# Tuning a minibinder against glycine cleavage system H protein

The target is glycine cleavage system H protein from Streptomycetaceae.

Target sequence: MSKIPTDLRYAMSHEWARSEADGTVTVGLSDHAQKDLGEIWFVDTRIGTVLAKGDIAGLVESVEAVLDVCAPIGGEVIAVNGVLDDRPESINTDPYGAWIFKLKPSNRAELDELLDAAGYRAAVYG

Starting binder: MKIYKPKSKAIDKYLEENPGADLKFSEEEKKEYKKLRKEAKEEYDKIFPDKKSKEYWVSLRDKLLELKAKLKEKEFKKYLKKKR

Folding the sequences together gives this model.
């Protein structure tokens, strides 16, 4: 079964969101998503753009598939994880450490619209 | 969920008629894809310099799926030759 940390929020599109002490939000892909996608070979992220909740923020690509990575909340993409340019498979081995991008939120209340771990587990396995 | 996979009517029809067939990328085709993908992205970025636009990302995804479909059809033809 997939690991689902209890300290994160989750979108139905399988992004996890971590609220940071500085008010930014860190975003990655869940363990479920990386297992479904397979071995990840490329990550391309849309930096420097203000996105609405659900907008495409980038692409994560395995050899046989492409995943749209969407903004779990609205905000400006202020950072991308440069490690993924060289080691995109970090998402497979450490999905909750291998963050993809960071947002400066437009409206932090949108975090409350995301699933907690129990809700996400029910959505994936229910 | 927005996971996209390449589609081919010829391969889909073959798999319907031959349910035991298993078409996977070979290790050589994975290497070829990585090379072609890097080249395609470099050329694509010259044509579409505005990476902030949604259009860039949607069309890039479509281009990458097209590349995967072409490679998969190439492997399918090799698979058919081996079956003979």
């Amino acid at each position: 079964m997939s690991k689902i940390p209890t300290d994160l929020r989750y979108a139905m599109s399988h992004e996890w969101a971590r609220s940071e002490a500085d008010g930014t939000v860190t975003v990655g892909l869940s363990d479920h998503a990386q297992k479904d996608l397979g071995e990840i070979w490329f990550v391309d992220t849309r930096i420097g753009t203000v996105l609405a909740k659900g907008d495409i923020a980038g692409l994560v690509e395995s050899v046989e598939a492409v995943l749209d990575v969407c903004a779990p909340i609205g905000g400006e993409v202020i950072a991308v994880n440069g490690v993924l340019d060289d080691r995109p498979e970090s998402i497979n081995t450490d999905p909750y450490g291998a963050w993809i991008f960071k947002l400066k939120p437009s409206n932090r209340a949108e975090l409350d619209e995301l699933l907690d771990a129990a809700g996400y587990r029910a959505a994936v396995y229910g | 969920m927005k996971i996209y996979k390449p589609k081919s009517k010829a391969i889909d029809k073959y798999l319907e008629e031959n349910p035991g067939a298993d078409l996977k990328f070979s290790e050589e085709e994975k290497k070829e894809y990585k090379k072609l993908r890097k080249e395609a992205k470099e050329e694509y970025d010259k044509i579409f310099p505005d990476k902030k636009s949604k259009e860039y990302w949607v069309s890039l995804r479509d281009k990458l799926l097209e590349l995967k479909a072409k490679l998969k059809e190439k492997e399918f033809k090799k698979y058919l030759k081996k079956k003979r």

Every structure and binding effect here is computed rather than measured.

## Design 1: K2R and K52P

K2R with K52P vs. the starting binder: predicted stronger. On the binder's strand, R2 keeps the backbone hydrogen bond to target D68 and also reaches C70. In a loop, P52 trades a backbone hydrogen bond to target R46 for packing against R46 and T49, and proline may stiffen the turn. Either swap could be responsible, and both enter the parent, the design that further swaps build on.

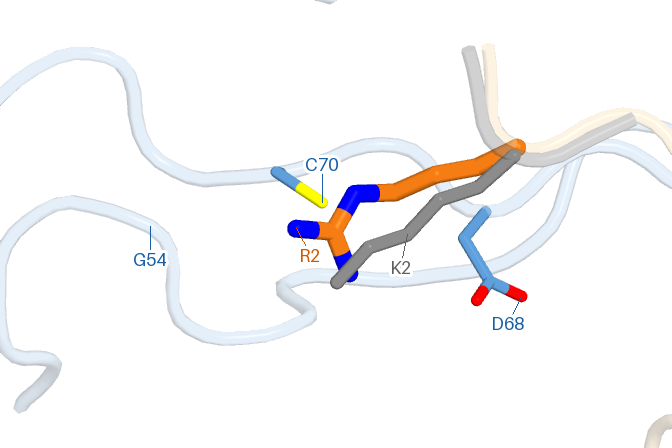
K2R near target D68 and C70, with the old side chain gray, the new one orange and target residues blue. Each close-up shows one of several predicted models, with close polar atoms joined by dashes; only those that persist from model to model count as bonds in the text.

## Design 2: R2N and K30G

After R2N and K30G, the binder is expected to match the parent's affinity. N2 loses target C70 but still bonds to D68 through its backbone, while G30 in helix 2 nearly lets go of target W41. Neither side chain seems essential, and the parent stays.

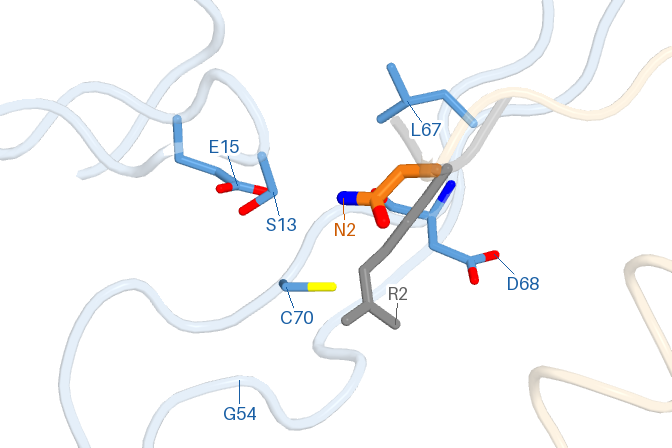
R2N beside target L67, D68 and C70.

## Design 3: Y56E and W57V

Predicted affinity for the Y56E/W57V variant stays about level. In helix 3, E56 drops tyrosine's hydrogen bond to target R46. Valine covers less ground than tryptophan but still touches target R46, I56 and L59, which may be enough.

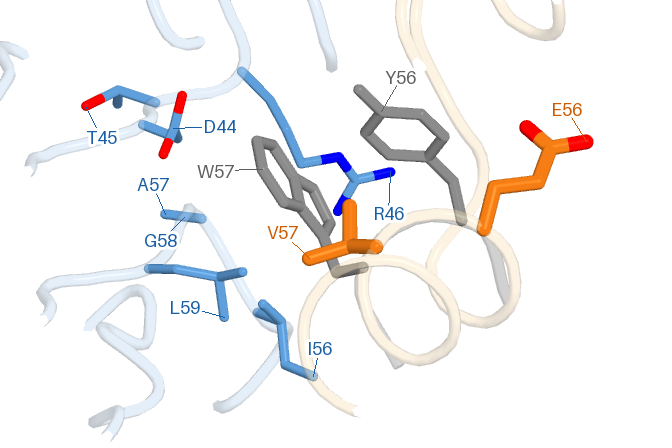
W57V and Y56E with target R46, I56 and L59.

## Design 4: K5E, R37I and L65N

K5E, R37I and L65N vs. the parent: predicted much weaker. I37 in helix 2 still meets target F42 but forfeits arginine's salt bridges to D44 and E61. N65 in helix 3 sets a polar amide against the target's greasy V66, and loop residue E5 only grazes target A65. The lost charge pairs and the polar mismatch are both plausible culprits.

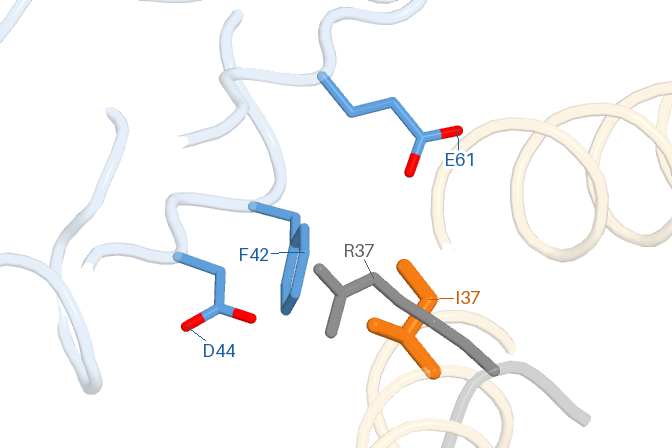
R37I facing target F42, D44 and E61.

## Design 5: L64K and K68M

With L64K and K68M, modelled affinity is on a par with the parent's. M68 gives up a salt bridge to target E61 and hydrogen bonds to the backbone of S62 and V63. Also in helix 3, K64 turns a marginal contact into salt bridges with target D44 and E61, so one lysine may be covering for the other.

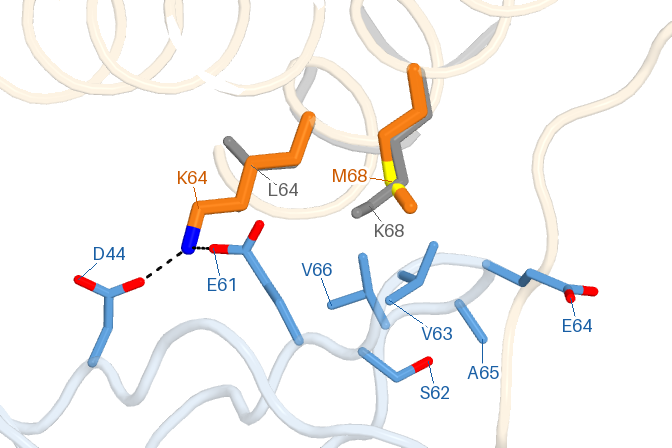
K68M and L64K with target D44, E61, S62 and V63.

## Design 6: R37F and P52K

Predicted affinity falls for R37F with P52K. Like isoleucine, F37 keeps target F42 and loses both salt bridges, suggesting that packing alone cannot satisfy this acidic patch. K52 regains its backbone bond to target R46 but loses proline's packing, and may share the blame.

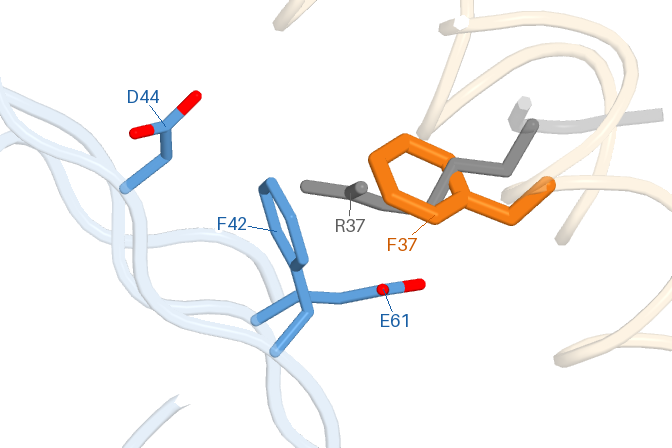
R37F beside target F42, D44 and E61.

## Design 7: Y4L, K5Y and L64D

Y4L, K5Y and L64D vs. the parent: weaker in the prediction. L4 preserves the strand's backbone bond to target V66, and Y5 still rests on target A65. D64, however, brings a negative charge close to target E61, where repulsion is likely. Binder R2 also loses its backbone bond to target D68.

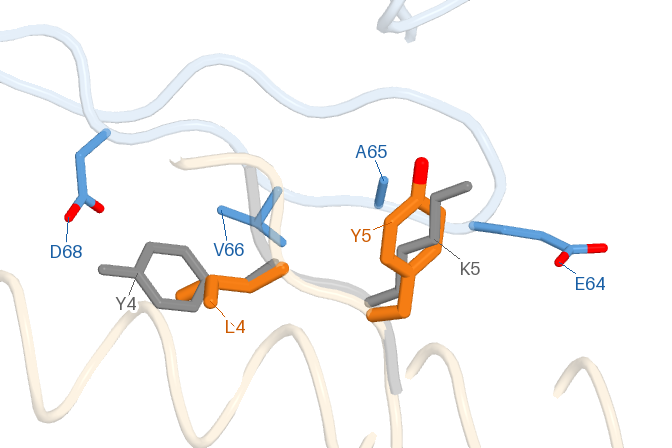
Y4L and K5Y along target A65, V66 and D68.

## Design 8: Y56Q and L65K

After Y56Q and L65K, the binder shows a large predicted loss in affinity. Q56 drops the hydrogen bond to target R46, and K65 abandons leucine's hydrophobic contact with target V66. Design 3 tolerated losing that hydrogen bond, so suspicion falls on L65K.

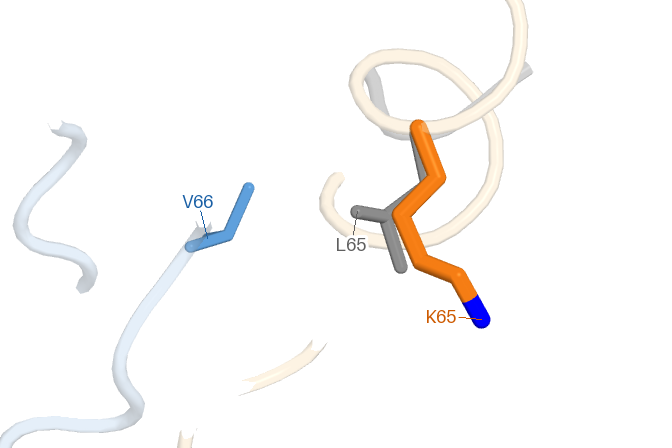
L65K opposite target V66.

## Design 9: W57S and R61M

Predicted affinity for W57S with R61M drops sharply. Of tryptophan's broad footprint, serine keeps only target I56. Further along helix 3, M61 holds target V66 but loses L59 and the salt bridge to D68. Both residues have now left target L59, probably exposing a useful hydrophobic surface.

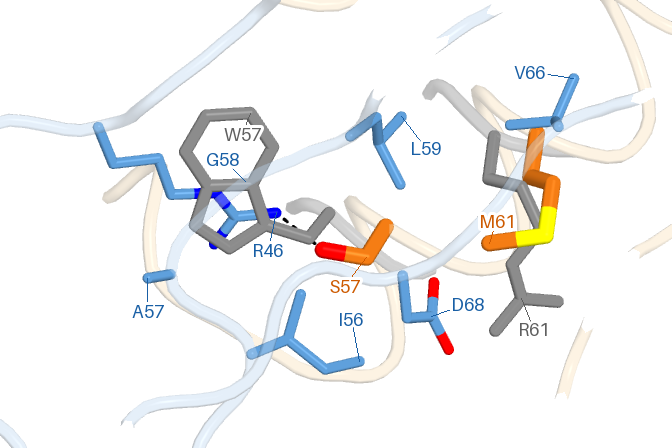
W57S and R61M with target I56, L59, V66 and D68.

## Design 10: P52N and Y56E

P52N and Y56E vs. the parent: predicted equivalent. N52 still touches target T49, but neither new residue holds R46. Binder P49 picks up a backbone hydrogen bond to that arginine, so this region seems to have several workable arrangements.

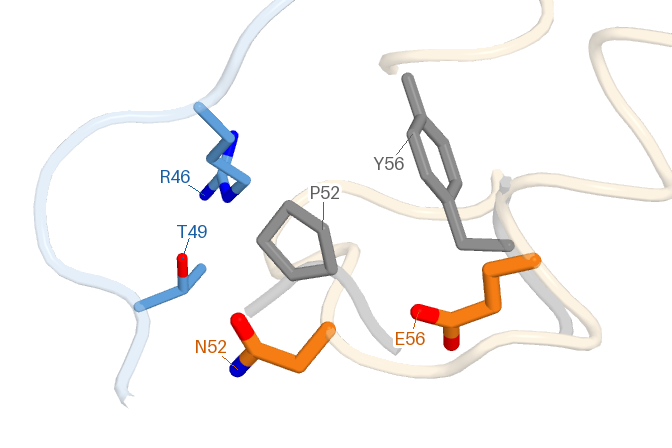
P52N and Y56E near target R46 and T49.

## Design 11: R2K and E16D

R2K and E16D should leave affinity about unchanged, according to the prediction. K2 only brushes the target strand, though binder M1 gains packing on target S13 and L67, perhaps compensating. Position 16, in helix 1, has no stable contact with either side chain.

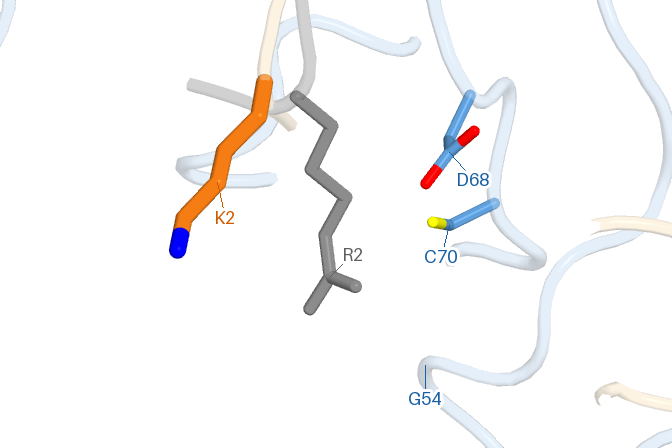
R2K near target D68 and C70.

## Design 12: S8T and E55D

Predicted affinity rises for the S8T/E55D variant. Neither loop position 8 nor position 55 in helix 3 holds the target before or after. Binder K68 gains target V66 and binder K5 slips off target A65, but these shifts don't really explain the gain. Both swaps join the parent.

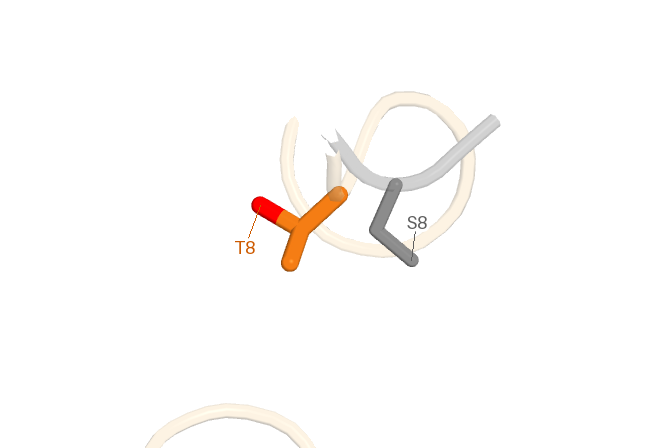
S8T, with no target residue close enough to draw.

## Design 13: K41R, R61E and K68R

K41R, R61E and K68R vs. the parent: predicted far weaker. E61 on the binder replaces a salt bridge to target D68 with two acids side by side, the likeliest problem. R41 in helix 2 still pairs with target D44 but sits near the positive R46. R68 retains lysine's polar contacts and adds target W41.

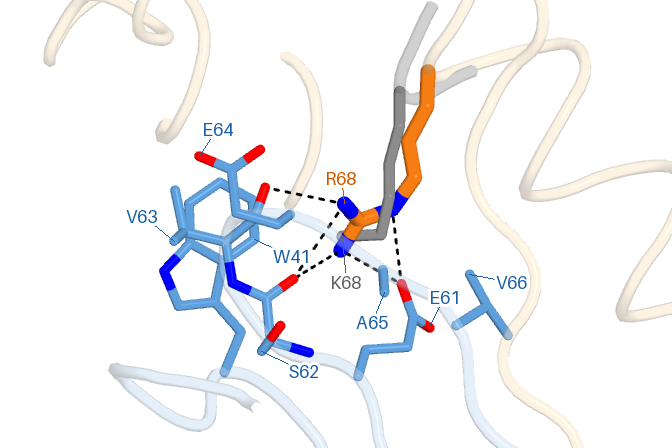
K68R among target W41, E61, S62 and V63.

## Design 14: R2K and D45Y

After R2K and D45Y, the binder is computed to be roughly level with the parent. K2 sheds the contacts that arginine now makes with target S13 and E15 but keeps the backbone bond to D68. In helix 2, Y45 replaces a salt bridge to target R46 with packing and a hydrogen bond, apparently a fair trade.

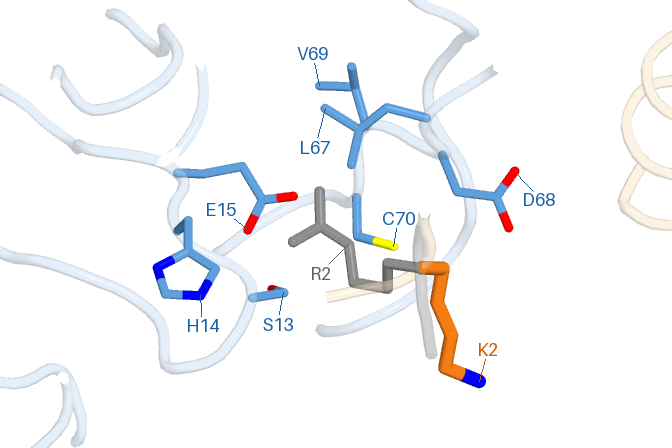
R2K with target S13, E15 and D68.

## Design 15: P6K and L65W

Predicted affinity for P6K with L65W goes down steeply. W65 spreads from target V66 onto E64 and A65, yet binder R2 loses its backbone bond to target D68, and binder I3 leaves target D36 and L67. The bulky ring may displace the strand, or removing proline may loosen the loop that follows it.

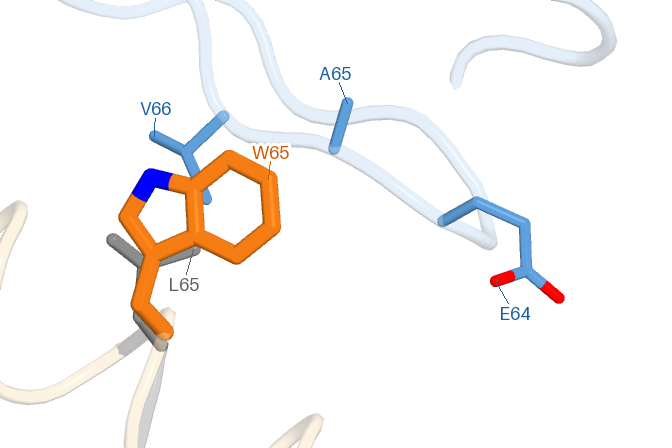
L65W against target E64, A65 and V66.

## Design 16: L60K and L65M

L60K and L65M vs. the parent: predicted weaker. In helix 3, K60 keeps target L59 and adds a salt bridge to D44, while M65 keeps target V66 and adds A65. These gains don't account for the decline, though both swaps replace a branched leucine with a floppier chain that may fit less snugly.

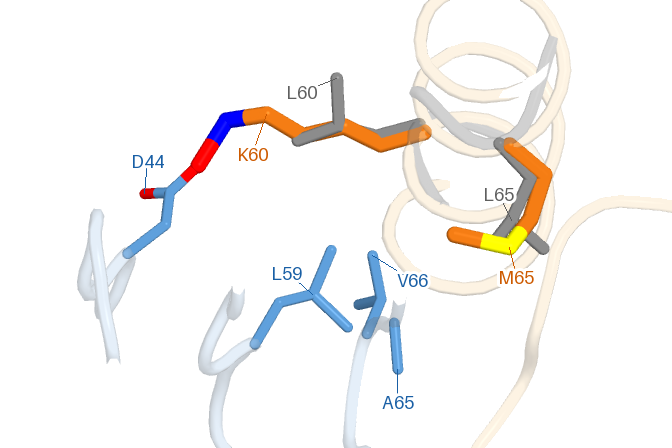
L60K and L65M with target D44, L59, A65 and V66.

## Design 17: K5Y and K68Y

K5Y and K68Y bring a predicted loss in affinity relative to the parent. Y5 settles on target A65. Y68 still hydrogen bonds to the target's loop backbone but loses the E61 salt bridge, and unlike design 5 there is no new lysine to take over. K5Y also appeared in design 7, so it remains a suspect too.

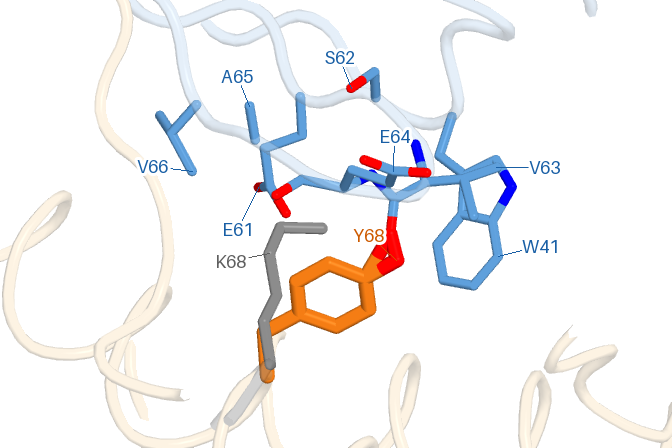
K68Y near target E61, V63 and E64.

## Design 18: K54T and L65I

Predicted affinity holds steady for K54T with L65I. Position 54 in helix 3 has no lasting contact either way, and I65 rests on target V66 as leucine does. A branched hydrophobe of the same size seems to fit.

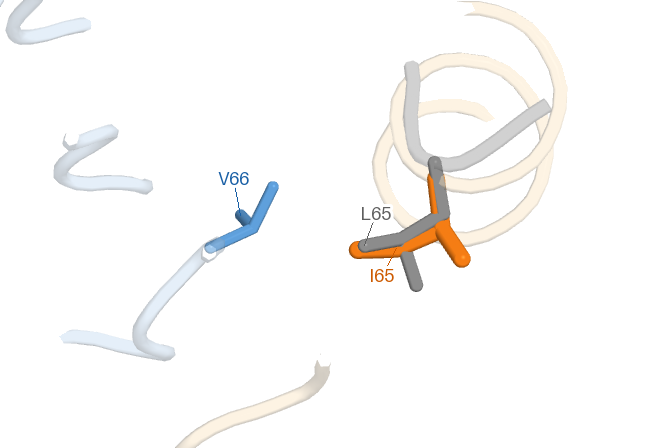
L65I next to target V66.

## Design 19: K7E, K41I and E42K

K7E, K41I and E42K vs. the parent: predicted stronger. I41 gives up a salt bridge to target D44, as does the unchanged binder R37, while E7 in the loop and K42 in helix 2 make no stable contacts. Binder I3 gains target L37 and binder Y56 leans on target R46. Removing a positive charge near R46 might help, but the contacts offer no clear explanation. All three swaps are kept.

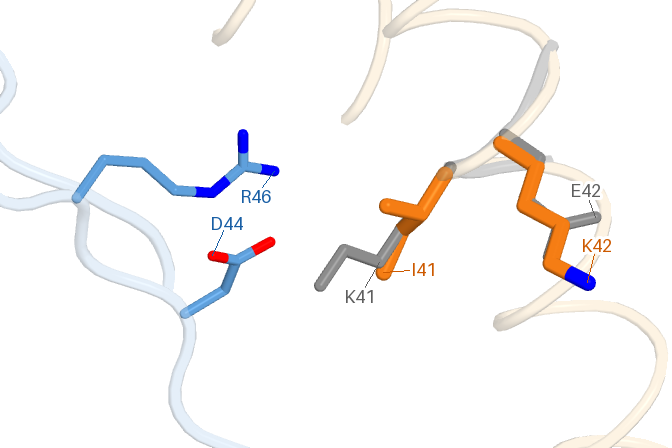
K41I and E42K near target D44 and R46.

## The resulting binder

Design 19 is the best overall, carrying K2R, K7E, S8T, K41I, E42K, K52P and E55D. Its modelled interface is confident, and its predicted binding is far stronger than the starting binder's.

Final sequence: MRIYKPETKAIDKYLEENPGADLKFSEEEKKEYKKLRKEAIKEYDKIFPDKPSKDYWVSLRDKLLELKAKLKEKEFKKYLKKKR

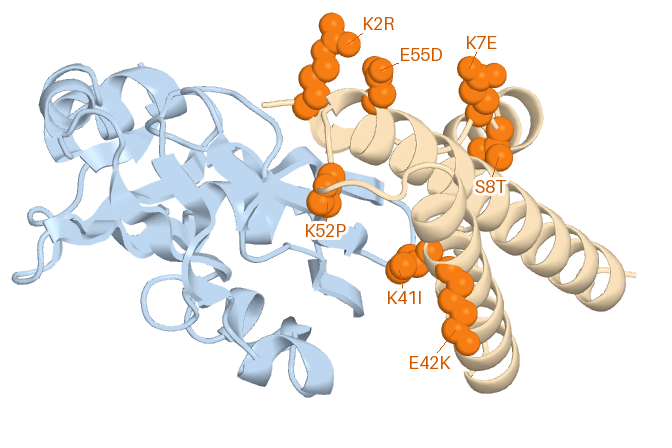
The final complex, with the target pale blue, the binder pale orange and side chains that differ from the start as orange spheres.

## What this target wants

Swaps came in groups, so each preference is an inference. The predictions favor a binder strand whose positions 2 and 4 pair with the backbone of target D68 and V66, with I3 against target L37 and L67. The side chain at 2 can vary.

They also favor hydrophobic cover for target I56, L59 and V66: tryptophan at binder 57 (valine is tolerated), leucine at 60, and leucine or isoleucine at 65. Designs with a polar, bulkier or more flexible residue at 65 all fare worse.

The target's acids appear to want positive partners, with binder R61 facing target D68, and binder R37 and K68 facing target E61. Avoid acids at binder 61 and 64. Salt bridges to target D44 look dispensable, and the contacts around target R46 leave room for variation.